# A nanobody interface with a Streptomyces helix-turn-helix protein

## The starting design and its pose

The starting design was a 119-residue nanobody set against the helices and loops of a helix-turn-helix domain-containing protein from Streptomyces. All structures and binding outcomes described here were predicted by computation, not measured.

Target sequence: MRDALERLHTQPEHPWTTETLAVATSVSRATLSRRFRSVLGQTPGAYVTQWRIDLASVRLRDTDEPVESISGAVGYGSPHAFSRAFGRVRGTTPDGRPPAPPAGRRSAPRPRWRR

Starting nanobody: QVQLQESGGGLVQSGGSLRLSCAASRNDFSDYVMGWYRQAPGNQRELVASILNTGSAIYVDSVKGRFTISRDIAENTVYLQMNSLNPEDTAVYYCKGVDIDDDEGPDYWGKGTQVTVSS

Backbone model:
Amino acid sequence: MRDALERLHTQPEHPWTTETLAVATSVSRATLSRRFRSVLGQTPGAYVTQWRIDLASVRLRDTDEPVESISGAVGYGSPHAFSRAFGRVRGTTPDGRPPAPPAGRRSAPRPRWRR
Amino acid sequence: QVQLQESGGGLVQSGGSLRLSCAASRNDFSDYVMGWYRQAPGNQRELVASILNTGSAIYVDSVKGRFTISRDIAENTVYLQMNSLNPEDTAVYYCKGVDIDDDEGPDYWGKGTQVTVSS
Repeated sequence: MRDALERLHTQPEHPWTTETLAVATSVSRATLSRRFRSVLGQTPGAYVTQWRIDLASVRLRDTDEPVESISGAVGYGSPHAFSRAFGRVRGTTPDGRPPAPPAGRRSAPRPRWRR
Repeated sequence: QVQLQESGGGLVQSGGSLRLSCAASRNDFSDYVMGWYRQAPGNQRELVASILNTGSAIYVDSVKGRFTISRDIAENTVYLQMNSLNPEDTAVYYCKGVDIDDDEGPDYWGKGTQVTVSS
């Protein structure tokens, strides 16, 4: 358990899944999954995602780095995937806005033929 | 429906090299942990290497220094360069994709490609 957490915390950019982490720590997938559930109440993958987003949140707050750079540094090669995971973990977009825009300010765009 | 297709397997002499490819037929796998697995007769399928679309990779100890996993995001393809092959590398090699944020969701597997290393 401690070895798995150390790897996750120090190497968030690695391709961690339950299986790859189990291999790296020399335990079975079933054993690792059981330990994470019993001790942390979540799967290894869910923990990895939460840790990556927590690290990204700190960098977004404390630096002027572009979102794309921060997302890559924590293991997301796609801004779209990063924004989804961030919203799920934090409840906001990476720039701190609500996930849904306020209603009532926008007209729906009408279809336009050439004017 | 995403499907993975492996290619590049075959018969090679000990000490030889092969390059495996894994192409996705639809949908971008850029947000997936991609990996190569292998299964020898009578054994369970085992991890060989995994990679993110950032290029970050891990390897099992038995292939470190001999195998290199890579991916081409634009071509939606993952590669496994296998050098210094020995008969213990003989197996069916499978490509697998796992959602980076949900490794208990559905796995996507290819059909496999046979690699046979003669002594």

Residues are numbered sequentially along each chain, not by an antibody scheme. The binder's CDR2 lay across two target loops, around P15 and G75, while its framework residues Y37 and L47 met the helix carrying E19, T20 and V23. In CDR1, D31 reached target S78, A81 and R84. In CDR3, I100 and D101 rested on target Y76, D101 formed a salt bridge with R88, and D103 hydrogen-bonded to T18.

Each step introduced mutations into the best design so far, termed the parent, and was judged against it.

## CDR2 and the middle of CDR3

In step 1, L52M was predicted to render the binder less potent at binding than its parent. Methionine touched target H14, P15 and G75, as leucine had, although binder D101 lost its hydrogen bond to T49. The local contacts did not explain the decline.

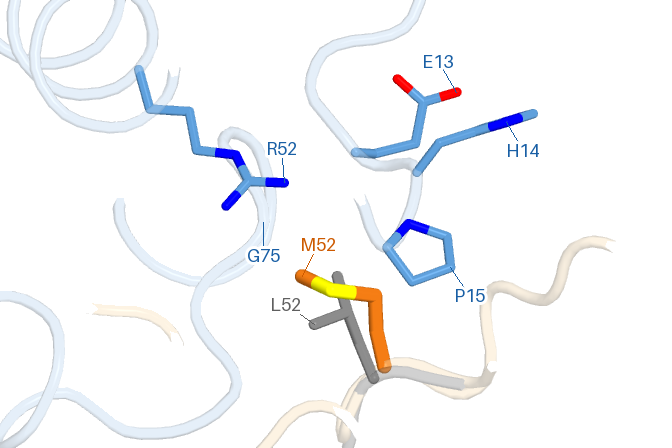
L52M beside target H14, P15 and G75, with the old side chain gray, the new one orange and target residues blue. Each close-up shows one of several predicted models, with close polar atoms joined by dashes; the text follows the consensus of the predictions, so the two can differ.

For D103W, in step 2, the predicted consequence for complex formation was a gain. Aspartate had touched target T17 and hydrogen-bonded to the side chain and backbone of T18. Tryptophan gave up those bonds but spread over W16, T17, T18, P44, G45 and V48, suggesting that covering this largely nonpolar patch was worth more. D103W was carried forward.

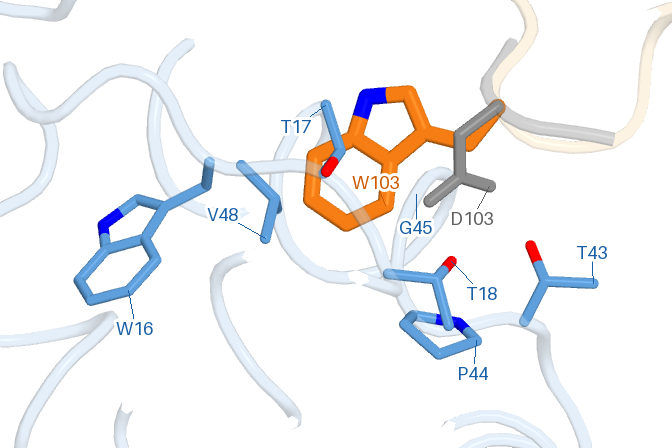
D103W among target W16, T17, T18, P44, G45 and V48.

T54S/I58Y, in step 3, seemed to hurt modelled binding. Threonine had only grazed the target loop around Y76, and serine made no lasting contact. Tyrosine kept isoleucine's contacts with target H14, P15 and T20 and added V23, so wider reach at position 58 did not ensure improvement.

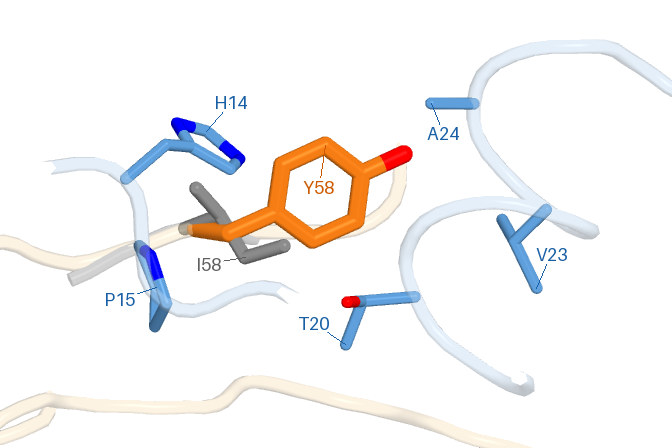
I58Y beside target H14, P15, T20 and V23.

The step 4 variant, T54I/I58F, had higher predicted affinity than the parent. Isoleucine settled against target G75, while phenylalanine left H14, kept P15 and T20, and extended to V23 and A24. The contrast with step 3 suggested a preference for nonpolar side chains here, although neither mutation was tested alone. Both were retained.

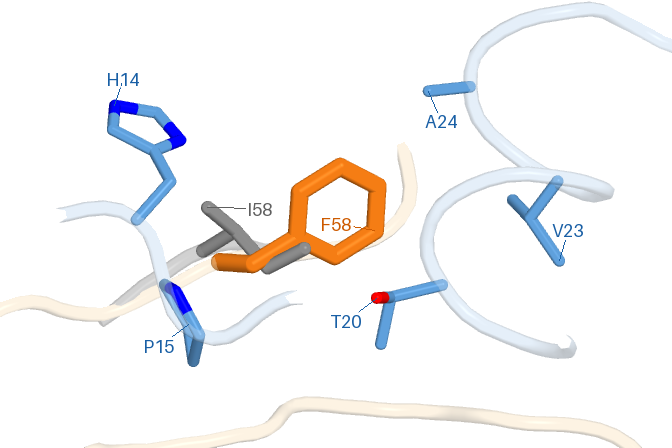
I58F beside target P15, T20, V23 and A24.

In step 5, F58M/W103D was predicted to make binding far weaker. Methionine lost contact with target V23, and aspartate recovered its T18 hydrogen bonds at the expense of the broad patch under tryptophan. Removing both rings probably cost considerable packing.

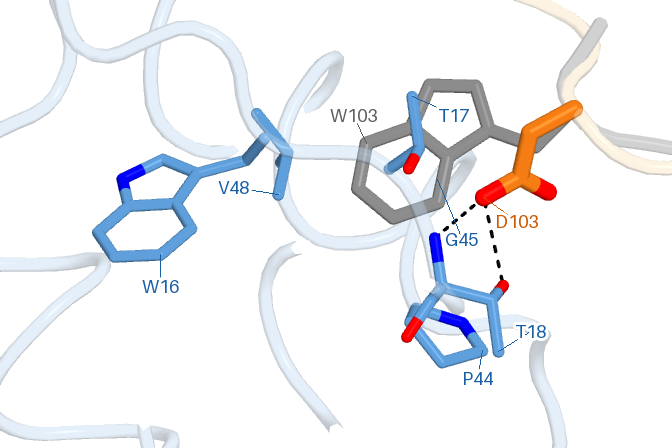
W103D near target W16, T18, P44 and V48.

The computed consequence of W103M/P106A, in step 6, was a large loss of binding. The parent's tryptophan had been extensively engaged, whereas its proline had no stable target contact but might have shaped CDR3. The variant could not be placed reliably, leaving its contacts unknown.

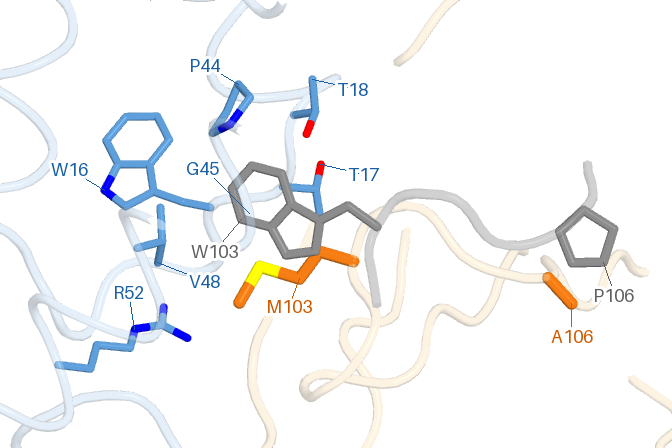
W103M/P106A with target W16, T18, P44 and V48.

## The target loops around P15 and Y76, and the periphery

L52N/N53G, in step 7, appeared to help predicted binding. Position 52 exchanged contacts with target H14 and G75 for a hydrogen bond to the E13 backbone, while staying on P15. Position 53 only brushed target G77, before and after. The new bond or glycine's backbone freedom might have been responsible, and both mutations entered the parent.

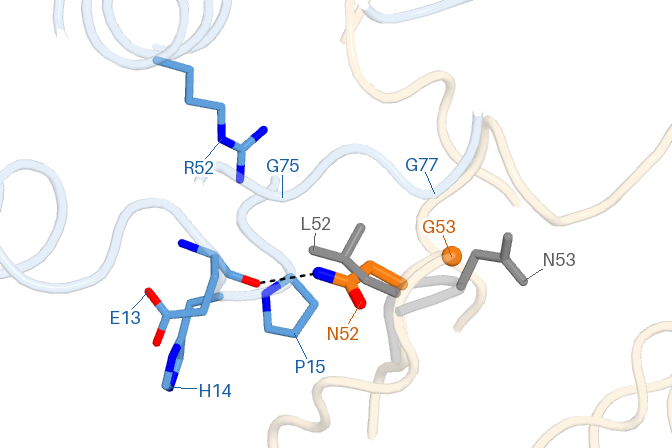
L52N/N53G beside target E13, P15, G75 and G77.

In step 8, variant N52M/I100F had far lower predicted affinity. It removed the amide bonded to target E13 and enlarged the side chain resting on Y76. No dependable pose emerged to show which mattered.

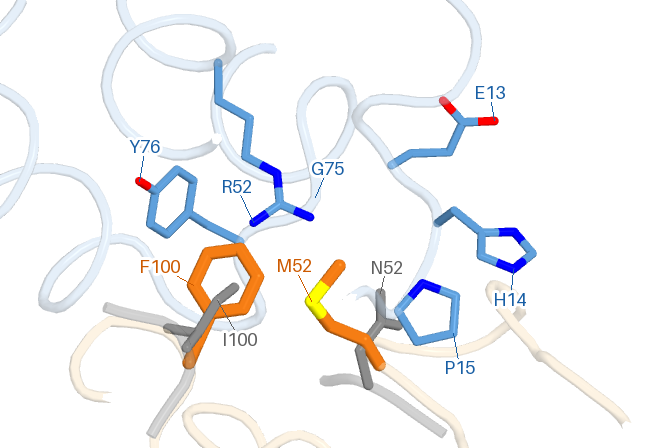
N52M/I100F with target E13, P15 and Y76.

R26K, in step 9, left the binder about equally potent in the prediction, and the parent was kept. Neither side chain engaged the target persistently, and the positive charge was conserved.

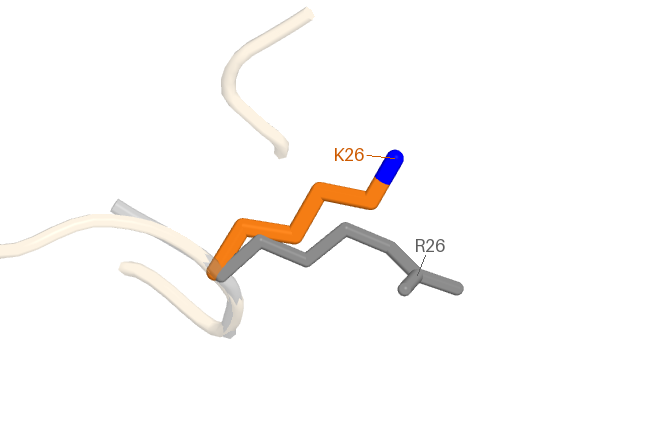
R26K, with no target residue near enough to be drawn.

For S50D/W103E, in step 10, the modelled result was a large loss in complex formation. Aspartate turned serine's glancing contacts into packing on target P15 and a hydrogen bond to T20. Glutamate bonded to target T18 and the G45 backbone but left W16, P44 and V48 uncovered. The pose shifted and binder I100 came off Y76, so the added hydrogen bonds apparently did not repay the lost packing.

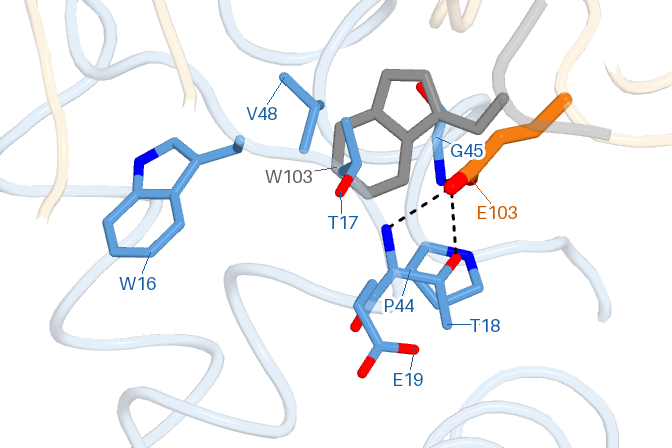
W103E near target W16, T17, T18 and G45.

D101E/Y108H, in step 11, seemed not to matter for predicted binding and was not adopted. Glutamate preserved the hydrogen bonds to target T49 and Y76 and the salt bridge with R88, suggesting room for either acid. Position 108 lost only faint contacts with target R114 and R115.

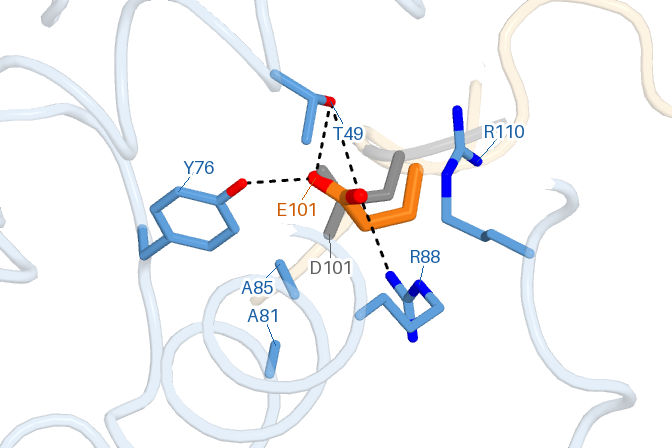
D101E beside target T49, Y76 and R88.

The step 12 variant, I54S/W103D, showed much lower computed affinity. Serine stayed against target G72 and G75 but lost E13, while aspartate again confined position 103 to T17 and T18. The binder also shifted, plausibly because both loops had lost nonpolar bulk.

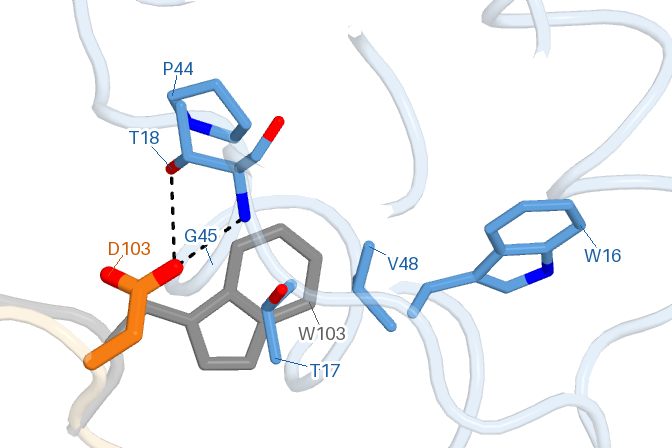
W103D with target T17, T18, P44 and V48.

In step 13, N52A/D102N was predicted to weaken binding. Alanine still touched target P15 but could not hydrogen-bond to the E13 backbone, which binder S56 took up instead. Position 102 had no lasting contact in either form, which pointed to N52 without isolating it.

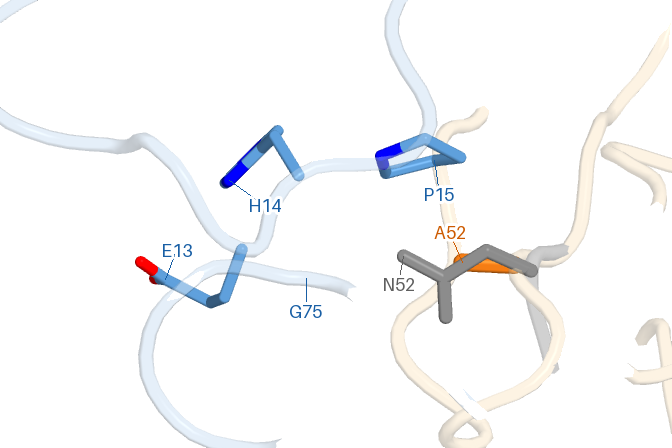
N52A beside target E13 and P15.

## CDR1 and the neighbouring CDR2 turn

The predicted effect of Y32W, in step 14, was a loss of binding. Tyrosine had leaned on target W113, but the larger ring found no stable partner. The pose moved, and binder D101 lost its hydrogen bonds to T49 and Y76, suggesting that the disturbance spread to CDR3.

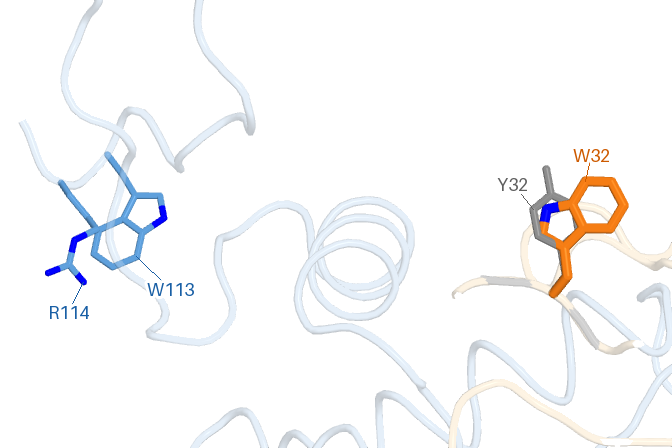
Y32W near target W113 and R114.

D31K/N52H, in step 15, appeared to hurt modelled binding severely. It replaced the side chains hydrogen-bonded to target S78 and E13, and lysine might also have been repelled by nearby target R84. Without a trustworthy pose, these explanations remained conjectural.

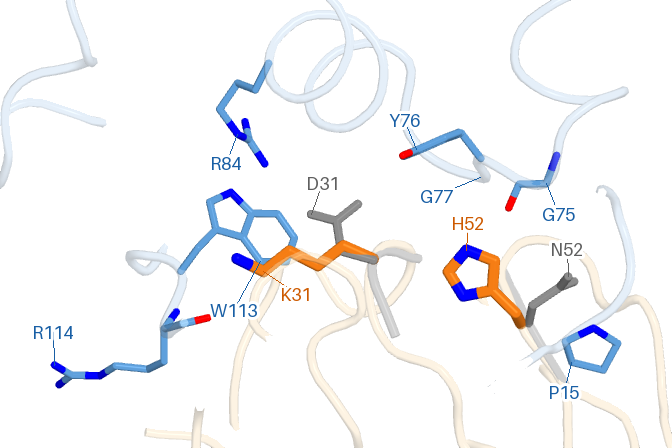
D31K/N52H laid onto the parent's pose, with target P15, G75, G77 and R84.

In step 16, variant G53H/P106D had far lower predicted affinity. Histidine hydrogen-bonded to the backbone of target Y76 and G77, where glycine had scarcely made contact, but the binder shifted and its I54 left G72 and G75. Aspartate lost proline's marginal contact with target R115. Crowding in CDR2 or an altered CDR3 shape could have contributed.

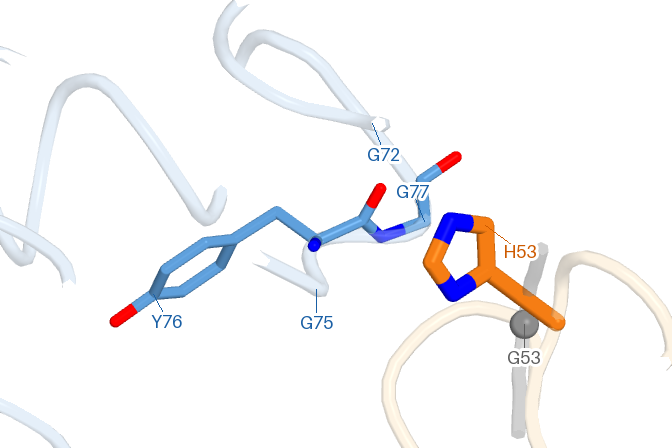
G53H beside target G72, G75, Y76 and G77.

## CDR3 packing and the interface rim

W103N, in step 17, was predicted to render the binder less potent. Asparagine touched target T17 and bonded to the T18 backbone but did not reach W16, P44, G45 or V48. Like step 2, this single mutation indicated that broad packing served the site better than a small polar group.

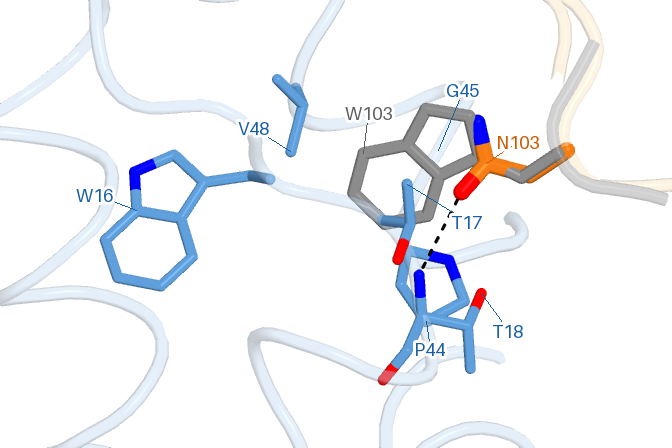
W103N among target W16, T17, T18, P44 and V48.

For S30D/S56T, in step 18, the computed outcome was essentially no difference in binding, and the parent stood. Position 30 remained against target G77. Threonine sat more firmly on target H14 and P15 than serine had, without evident benefit.

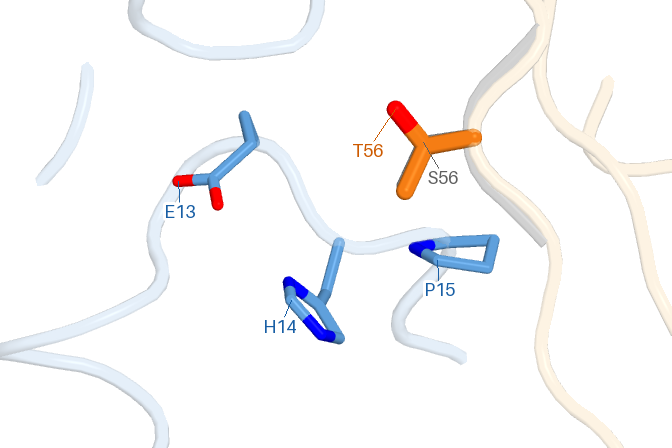
S56T beside target E13, H14 and P15.

I100G, in step 19, seemed to harm predicted binding greatly. Removing the side chain abolished its packing on target Y76, the pose changed, and binder D101 lost its hydrogen bonds to T49 and Y76. Isoleucine probably both covered the tyrosine and held its acidic neighbour in place.

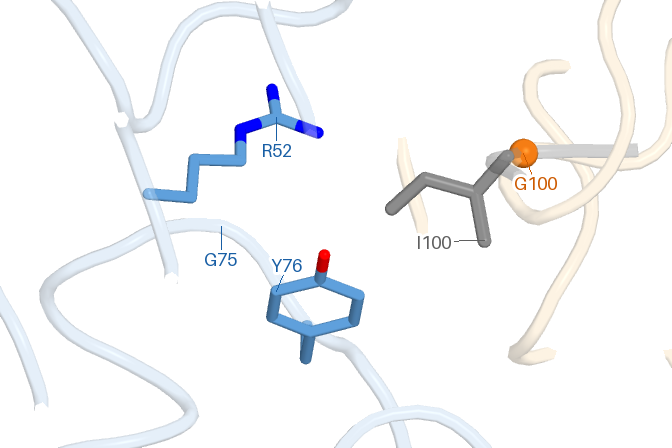
I100G near target R52, G75 and Y76.

## The interface as a whole

The best design was the one reached in step 7, carrying L52N/N53G/T54I/I58F/D103W. It was predicted to bind far better than the starting nanobody, with a confidently modelled interface.

Final nanobody: QVQLQESGGGLVQSGGSLRLSCAASRNDFSDYVMGWYRQAPGNQRELVASINGIGSAFYVDSVKGRFTISRDIAENTVYLQMNSLNPEDTAVYYCKGVDIDDWEGPDYWGKGTQVTVSS

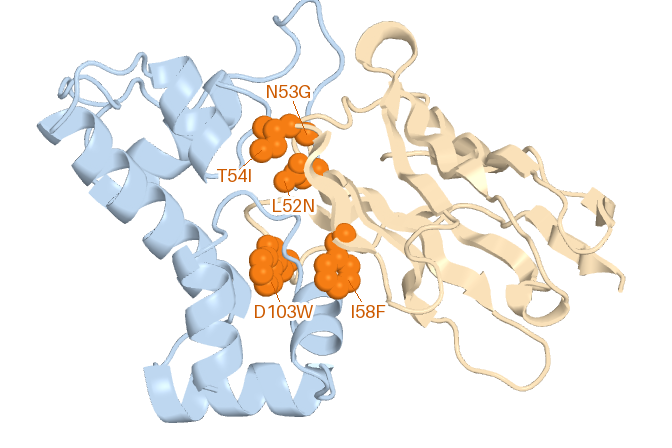
The final complex, with the target pale blue, the binder pale orange and side chains that differ from the start as orange spheres.

The predictions favoured two anchors in the binder's CDR3. One was a large aromatic side chain at position 103, covering the target from W16 and T18 across to P44 and V48. The other was isoleucine at 100 against target Y76, followed by either acid at 101 to reach T49, Y76 and R88. In CDR2, where the gains came from paired mutations, they favoured asparagine at 52 facing the target's E13 backbone, glycine at 53, and nonpolar side chains at 54 and 58. In CDR1, they supported keeping Y32 and, less certainly, D31.

The changes to avoid were replacing binder W103 with a smaller polar or acidic residue, stripping the side chain from I100, enlarging Y32 and placing methionine at 52. Both variants that replaced binder P106 also fared poorly, although each carried another mutation. Overall, the predictions favoured added hydrogen bonds only where the main nonpolar contacts stayed intact.